Student: The target is a DUF507 domain-containing protein from Candidatus Moranbacteria.

Target sequence: MKQADIKKSLLEELGLSGIPKEKQEQLVVKMTEVLLKRIFLETVNKLDEKNREEYAKMIENNPTPEELDEFLSSRINNYDEMINTIIENFKEEMKKKTENVN

Starting minibinder: QELSKSELIFEAILEFLDRETDEEEEDELDPAFKKNRKKIKEFINDNYDDFLDFFIELLEEGGSKKSKKNKKFLSKFLKLFLKKKK

Computed backbone of the complex, before any changes:
Amino acid sequence: MKQADIKKSLLEELGLSGIPKEKQEQLVVKMTEVLLKRIFLETVNKLDEKNREEYAKMIENNPTPEELDEFLSSRINNYDEMINTIIENFKEEMKKKTENVN
Amino acid sequence: QELSKSELIFEAILEFLDRETDEEEEDELDPAFKKNRKKIKEFINDNYDDFLDFFIELLEEGGSKKSKKNKKFLSKFLKLFLKKKK
């Protein structure tokens, strides 16, 4: 398995590059659902009741992606870093699950 | 041999992910999120190419880069909630 170009994708690091493509896609979809759920829940948790009400009103006015990002970034301290932490923790959890399979 | 191990890894990860999406949804989730779960699957299916780019760029690059494309995708997702007219 020492071909020159070992890709460092998450699926390759988990040892899953050899399973059928349909199963790889199923897993990627499910991973994204979990990530989006975690991001949404933490975002809601970091917004107090007043900011949640303002969020709801903003959404009714069909904000642009930039307007929504600016709102969340201004109301949640280190919002971009929060998202990065969620992603990195998720990747570490997946890697730890592979350690228990042997 | 490797396929057998790969299948065990696949099942372990899938079971963990299924538990993550099914547990505690009733007591901890915003009611708007509960109503939009079906829409999340539809969103992913309707935006599959953008979803793949989001997944690849964030997870493979370590999540430290904030591309305009990934911000647009995340914002489109977050707009699913509370978009309902009265």
């Amino acid at each position: 398995m020492k071909q020159a170009d070992i890709k460092k994708s998450l699926l390759e690091e988990l040892g899953l590059s050899g399973i059928p493509k349909e199963k790889q896609e199923q897993l990627v979809v499910k991973m994204t659902e979990v990530l989006l759920k975690r991001i949404f829940l933490e975002t809601v948790n970091k917004l107090d009741e007043k900011n949640r009400e303002e969020y709801a009103k903003m959404i009714e006015n069909n904000p642009t992606p930039e307007e929504l990002d600016e709102f969340l970034s201004s109301r949640i301290n280190n919002y971009d870093e929060m998202i990065n932490t969620i992603i990195e923790n998720f990747k570490e959890e997946m890697k730890k699950k592979t350690e228990n399979v042997n | 041999q490797e396929l057998s191990k790969s299948e065990l890894i696949f099942e372990a990860i899938l079971e963990f992910l299924d538990r993550e999406t099914d547990e505690e949804e009733e007591d901890e989730l915003d009611p708007a999120f509960k109503k939009n779960r079906k829409k999340i699957k539809e969103f992913i299916n309707d935006n599959y190419d953008d979803f793949l780019d989001f997944f690849i760029e964030l997870l493979e690059e370590g999540g430290s880069k904030k591309s305009k494309k990934n911000k647009k995708f995340l914002s489109k997702f977050l707009k699913l909630f509370l978009k309902k007219k009265k």

Tutor: None of these binders has been made or tested; all structures and binding effects are predictions.

Student: The first mutant has Lys72 to Arg and Leu80 to Val. Binder Lys72 touches target Pro65; Leu80 has no steady partner. Would it bind more weakly or more strongly than the starting template?

Tutor: Probably neither; predicted binding is roughly equal, so the template stays. Arg72 keeps the proline contact and adds a salt bridge to target Glu66, without evident benefit.

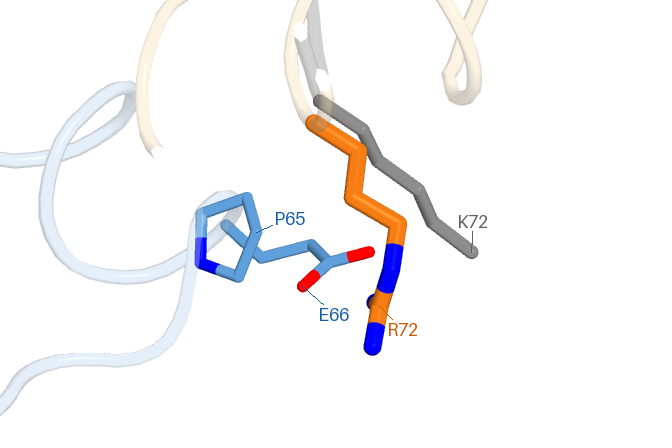
Lys72 to Arg beside target Pro65 and Glu66, with the old side chain gray, the new orange and target residues blue. Each close-up shows one of several predicted models, with close polar atoms joined by dashes; the description keeps to bonds found in a majority of the models.

Student: Next come Glu2 to Asp, Leu29 to Arg, Lys71 to Asn and Phe77 to Val. Leu29 touches target Leu41, Lys71 pairs with target Asp69 and Asp80, and Phe77 meets target Leu36. Is binding less or more avid?

Tutor: About equally avid, as modelled. Asn71 trades both salt bridges for a hydrogen bond to target Asp69, and Val77 still reaches target Leu36. Those bridges seem dispensable.

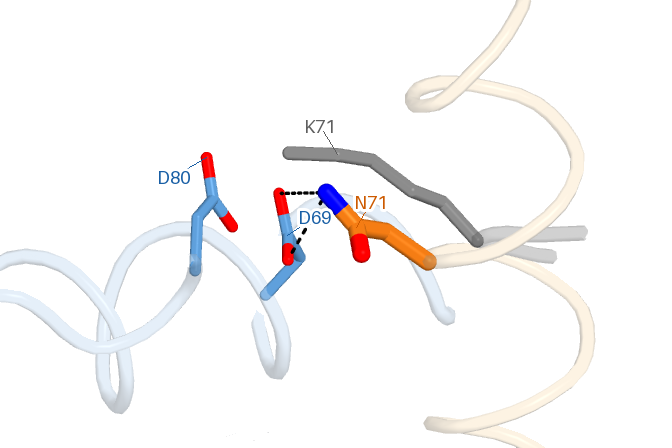
Lys71 to Asn beside target Asp69 and Asp80.

Student: Is the effect of Leu14 to Val with Phe77 to Asn positive, negative or null? The originals touch target Leu27 and Leu36, respectively.

Tutor: Essentially null for predicted affinity. Val14 switches to target Lys30, while Asn77 retains the leucine contact, suggesting that position needs no ring.

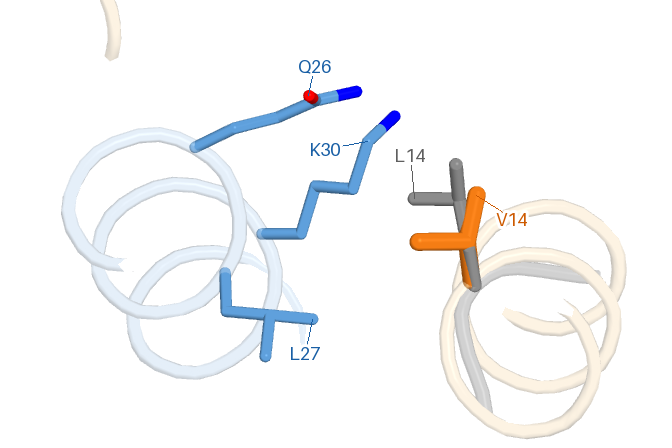
Leu14 to Val beside target Leu27 and Lys30.

Student: Consider Glu24 to Tyr, Asn45 to Lys, Lys72 to Arg and Ser75 to Met. The first two lack steady partners; the others touch target Pro65, Ser75 hydrogen-bonding to its backbone. Does this raise, lower or preserve binding?

Tutor: It raises predicted binding, and this mutant becomes the template. Tyr24 lies against target Lys37, and Arg72 pairs with target Glu66. Met75 loses the hydrogen bond but covers target Pro65, Leu68 and Asp69. Added packing plausibly helps, though no substitution is isolated.

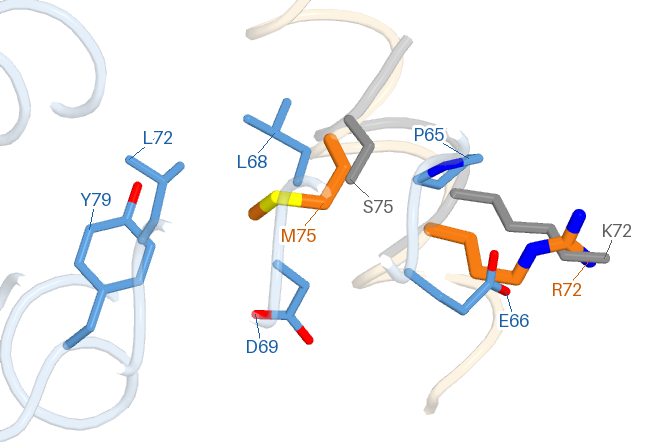
Ser75 to Met and Lys72 to Arg beside target Pro65, Glu66, Leu68 and Asp69.

Student: Predict complex formation with Leu17 to Ser, Tyr48 to Ile, Phe51 to Ala and Met75 to Leu. Leu17 sits among target Lys30, Met31, Val34, Phe90 and Met94; Phe51 touches target Thr32.

Tutor: It is predicted to be disfavoured. Leu75 keeps methionine's partners, but Ser17 retains only target Lys30, and Ala51 hardly reaches the target. Lost hydrophobic packing is the likely cost.

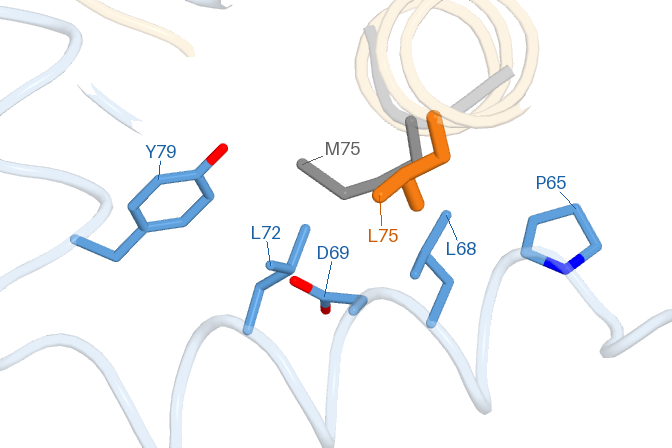
Met75 to Leu beside target Pro65, Leu68 and Asp69.

Student: Would Glu28 to Ala, Leu29 to Val, Glu60 to Leu and Lys84 to Ala weaken or strengthen binding? Only Leu29 and Glu60 have steady partners, target Leu41 and Ile6.

Tutor: Probably neither, by the prediction. Val29 loses its contact while Leu60 adds target Leu10, so the changes may offset each other.

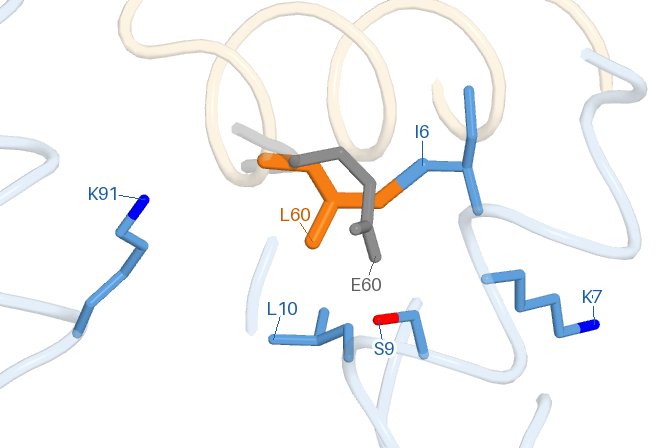
Glu60 to Leu beside target Ile6 and Leu10.

Student: With Lys41 to Leu and Lys79 to Val, is binding less or more avid? Lys41 touches target Glu33; Lys79 hydrogen-bonds to target Asn62 and the Pro63 backbone.

Tutor: Computed binding is about equal. Leu41 only grazes target Val29, and Val79 rests on target Pro63 and Leu68 without those hydrogen bonds. Neither lysine looks essential.

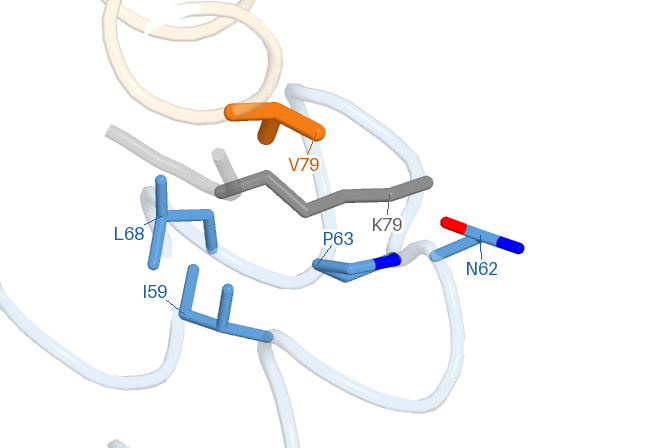
Lys79 to Val beside target Asn62, Pro63 and Leu68.

Student: What is the effect of Phe10 to Asp, Ile56 to Tyr, Phe81 to Trp and Lys84 to Arg? Phe10 lies against target Ile19, Lys23 and Leu27, Ile56 against target Ile6 and Lys7, and Phe81 against target Phe40.

Tutor: Negative for predicted affinity. The mutant cannot be placed reliably, so its contacts are unknown. A charge entering a largely nonpolar patch is one possible cause.

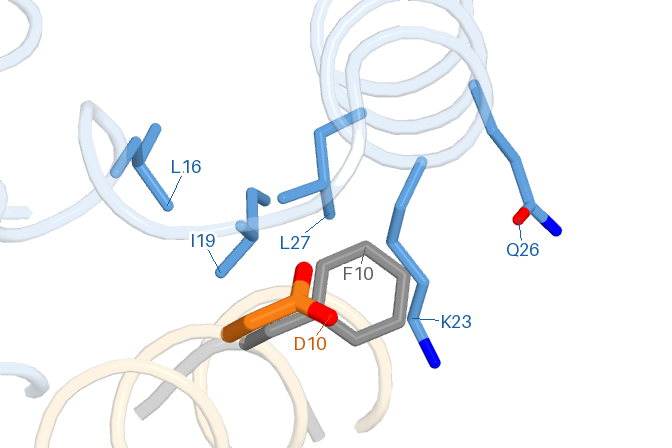
Phe10 to Asp with target Ile19, Lys23 and Leu27.

Student: Consider Phe16 to Ile and Asp30 to Asn. Phe16, in the first helix, touches target Met94 and Lys97; Asp30, in the following loop, touches target Phe40. Is binding raised, lowered or preserved?

Tutor: Raised greatly in the prediction, making this the template. Ile16 keeps only target Lys97, and Asn30 skims target Phe40 and Leu41. Binder Ile13, Leu14 and Ala32 gain contacts, perhaps reflecting better seating, but the contacts don't readily explain so large a gain.

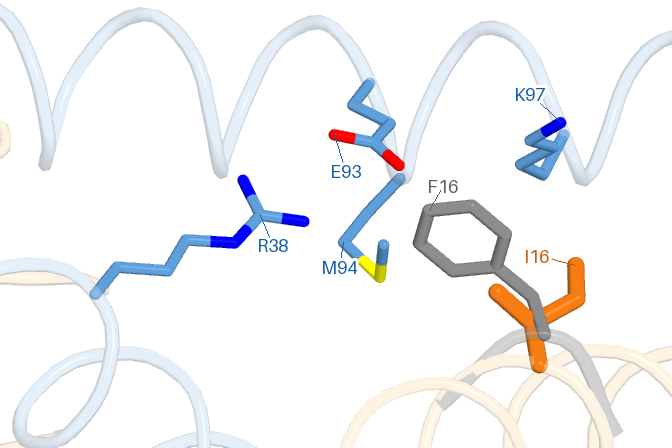
Phe16 to Ile beside target Met94 and Lys97.

Student: Predict complex formation with Leu29 to Gly and Ala32 to Ile. Leu29 now lacks a steady partner; Ala32 touches target Phe40.

Tutor: It is predicted to be strongly disfavoured. Ile32 still meets that ring, but binder Phe33, Ile40 and Tyr48 lose contacts. Extra bulk may displace the second helix, or glycine may loosen the loop.

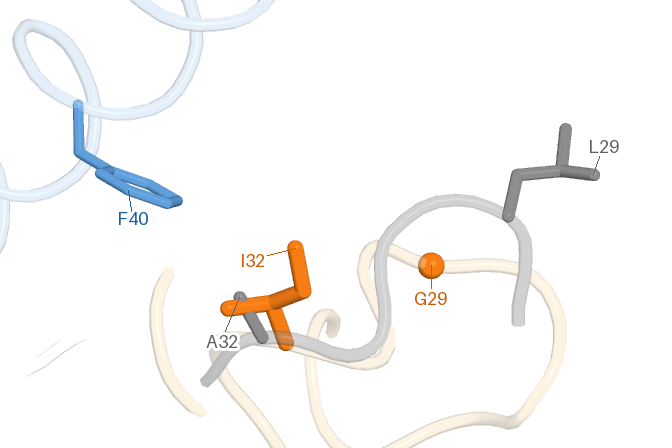
Ala32 to Ile and Leu29 to Gly with target Phe40.

Student: Would Ser6 to Ala, Ala32 to Ile, Arg72 to Lys and Phe81 to Met make binding weaker or stronger? Ser6 hydrogen-bonds to target Gly15's backbone, Arg72 pairs with target Glu66, and the others touch target Phe40.

Tutor: Much weaker, the prediction says. The hydrogen bond and salt bridge vanish, though both ring contacts remain. Ile32 again accompanies a large loss, making it a suspect without proving it responsible.

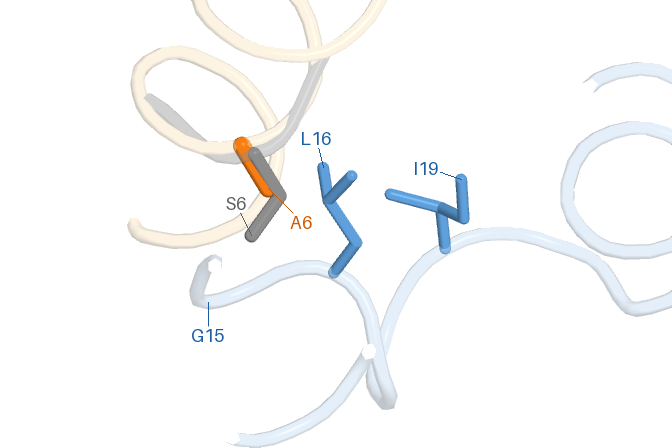
Ser6 to Ala beside target Gly15, Leu16 and Ile19.

Student: Take Phe10 to Glu, Thr21 to Gln, Leu52 to Met and Phe55 to Thr. Phe10 covers target Ile19, Lys23 and Leu27; Phe55 covers target Leu10, Leu11, Val28 and Met31. Does this bind less or more avidly?

Tutor: Far less avidly, as modelled. Glu10 loses target Leu27, and Thr55 loses target Leu10, Leu11 and Met31. New hydrogen bonds from binder Gln21 and Thr55 apparently cannot replace that nonpolar packing.

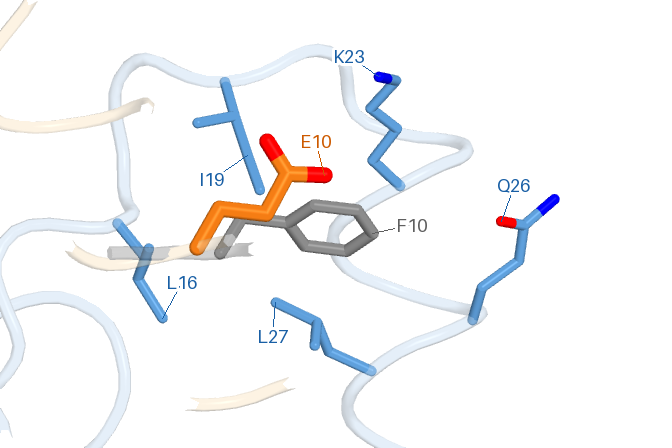
Phe10 to Glu beside target Ile19, Lys23 and Leu27.

Student: Is the effect of Phe10 to Ala, Leu52 to Ala, Leu74 to Ile and Phe77 to Gly positive, negative or null? Leu52 touches target Glu25 and Val28; Phe77 touches target Leu36 and Lys37.

Tutor: Strongly negative for computed affinity. Ala10 loses target Ile19, Ala52 and Gly77 make scant contact, and the binder shifts. Shrinking side chains on all three helices probably removes too much support.

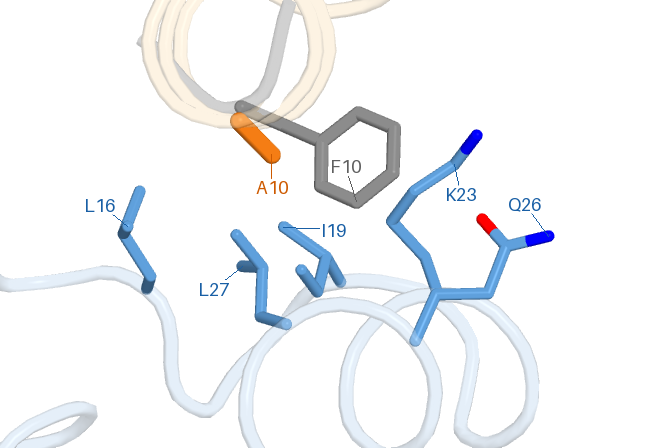
Phe10 to Ala beside target Ile19, Lys23 and Leu27.

Student: Consider Ile13 to Leu, Tyr48 to Arg, Leu58 to Val and Lys71 to Arg. Ile13 touches target Leu27, Met94 and Thr98, Tyr48 hydrogen-bonds to target Glu25, and Lys71 bridges target Asp69 and Asp80. Does binding rise, fall or hold?

Tutor: It is predicted to rise, and this becomes the template. Arg48 forms a salt bridge with target Glu25; Arg71 keeps both bridges and hydrogen-bonds to target Ser73. Leu13 loses target Met94, while Val58 keeps target Ile87. Arginine plausibly suits these acidic patches, though the credit belongs to the set.

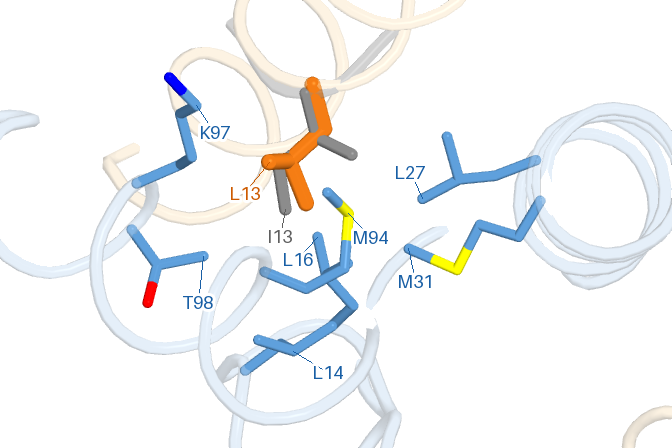
Ile13 to Leu beside target Leu27, Met94 and Thr98.

Student: Predict complex formation with Thr21 to Ala and Phe77 to Gly. Thr21 hydrogen-bonds to target Lys30; Phe77 still covers target Leu36 and Lys37.

Tutor: It is expected to be heavily disfavoured. Both new residues merely brush the target. Valine and asparagine were tolerated at binder position 77 in the starting template, so glycine may remove too much packing or destabilize the helix. The lost hydrogen bond could also contribute.

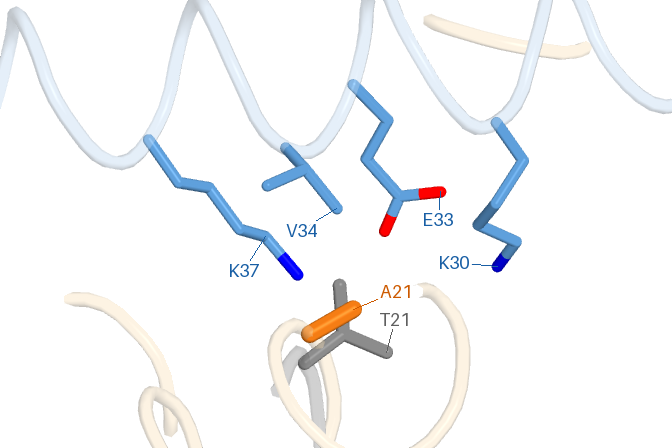
Thr21 to Ala beside target Lys30, Glu33, Val34 and Lys37.

Student: Would Phe10 to Tyr, Leu17 to Phe, Leu52 to Trp and Phe55 to His make binding weaker or stronger? The originals cover the nonpolar surface around target Leu27, Val28 and Met31.

Tutor: Much weaker, by the prediction. Tyr10 and Phe17 keep the old partners, but His55 gives up target Leu10, Leu11 and Met31 and hydrogen-bonds to target Thr32. Polarity there, or crowding from the larger rings, may be responsible.

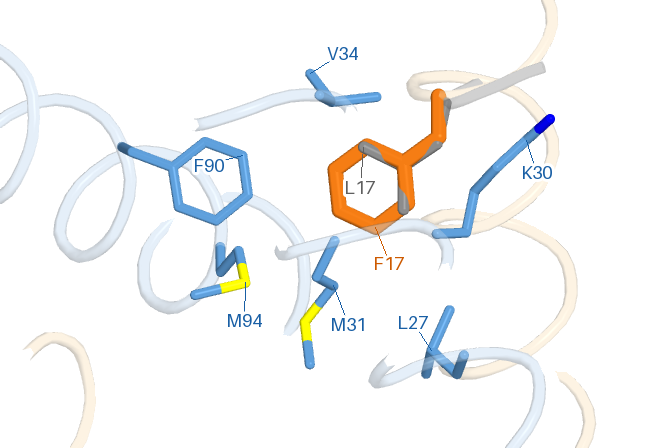
Leu17 to Phe among target Met31, Val34, Phe90 and Met94.

Student: With Leu14 to Phe, Phe55 to Met, Lys79 to Gly and Lys83 to Leu, is binding less or more avid? Leu14 touches target Leu27 and Lys30, Phe55 fills its nonpolar patch, and the lysines reach target Pro63 and Ala56.

Tutor: About equally avid, as computed. Phe14 adds target Gln26, while Gly79 and Leu83 make little contact. Met55 nestles against target Val28, Met31, Thr32 and Phe90, suggesting that hydrophobic bulk matters more there than aromaticity.

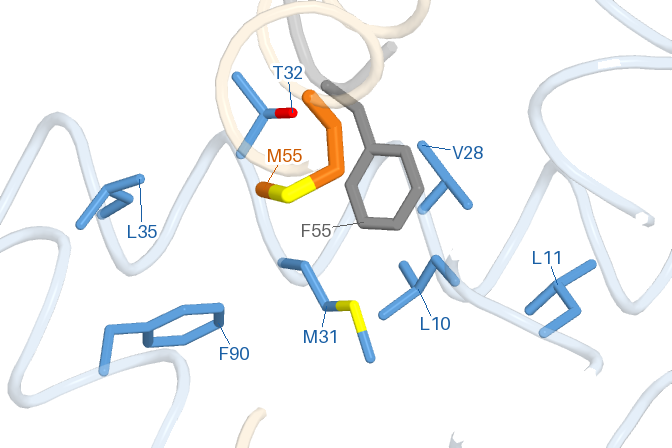
Phe55 to Met among target Val28, Met31, Thr32 and Phe90.

Student: What is the effect of Glu60 to Gln and Glu61 to Asn? Glu60 touches target Ser9 and Leu10; Glu61 grazes target Lys7.

Tutor: Roughly null for predicted affinity. Gln60 keeps target Ser9, and Asn61 has no lasting contact. Neither charge appears necessary.

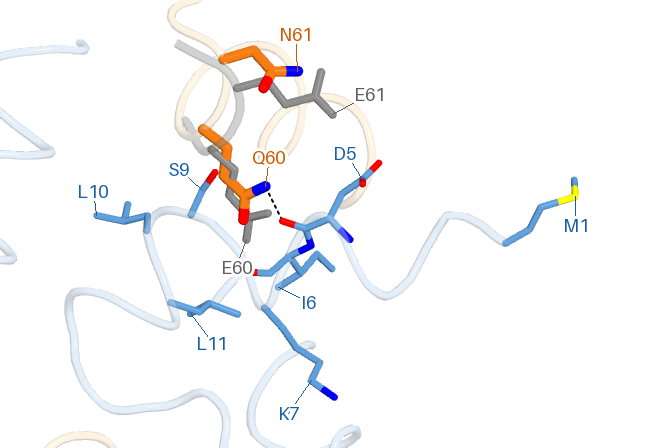
Glu60 to Gln and Glu61 to Asn near target Lys7, Ser9 and Leu10.

Student: Which design is best overall?

Tutor: The current template, predicted to bind far better than the start. It carries Leu13, Ile16, Tyr24, Asn30, Lys45, Arg48, Val58, Arg71, Arg72 and Met75.

Final sequence: QELSKSELIFEALLEILDRETDEYEEDELNPAFKKNRKKIKEFIKDNRDDFLDFFIEVLEEGGSKKSKKNRRFLMKFLKLFLKKKK

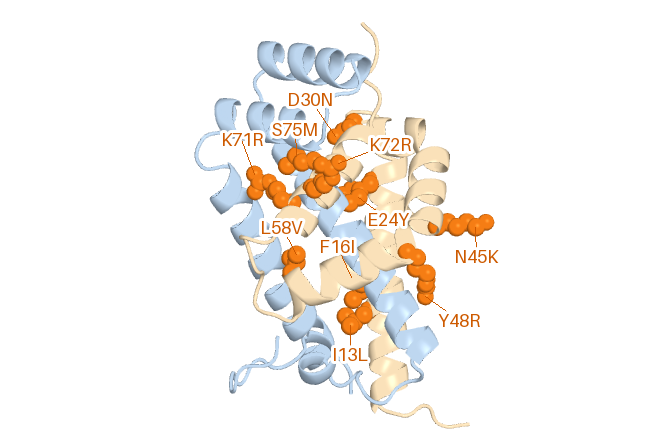
The final complex, with the target pale blue, the binder pale orange and substituted side chains as orange spheres.

Student: What does this target want from a binder?

Tutor: The predictions favour a broad hydrophobic face: binder Phe10 against target Ile19 and Leu27, binder Leu17 among target Met31, Val34, Phe90 and Met94, and phenylalanine or methionine at binder position 55 over target Val28 and Met31. Around it, they favour binder Ile16 with Asn30, packing from Tyr24 and Met75, and arginines at 48 and 71 facing target acids.

They disfavour charged or tiny residues at binder position 10, polar ones at 17 and 55, extra bulk at 32 and glycine at 77. Since the substitutions come in groups, each preference remains an inference.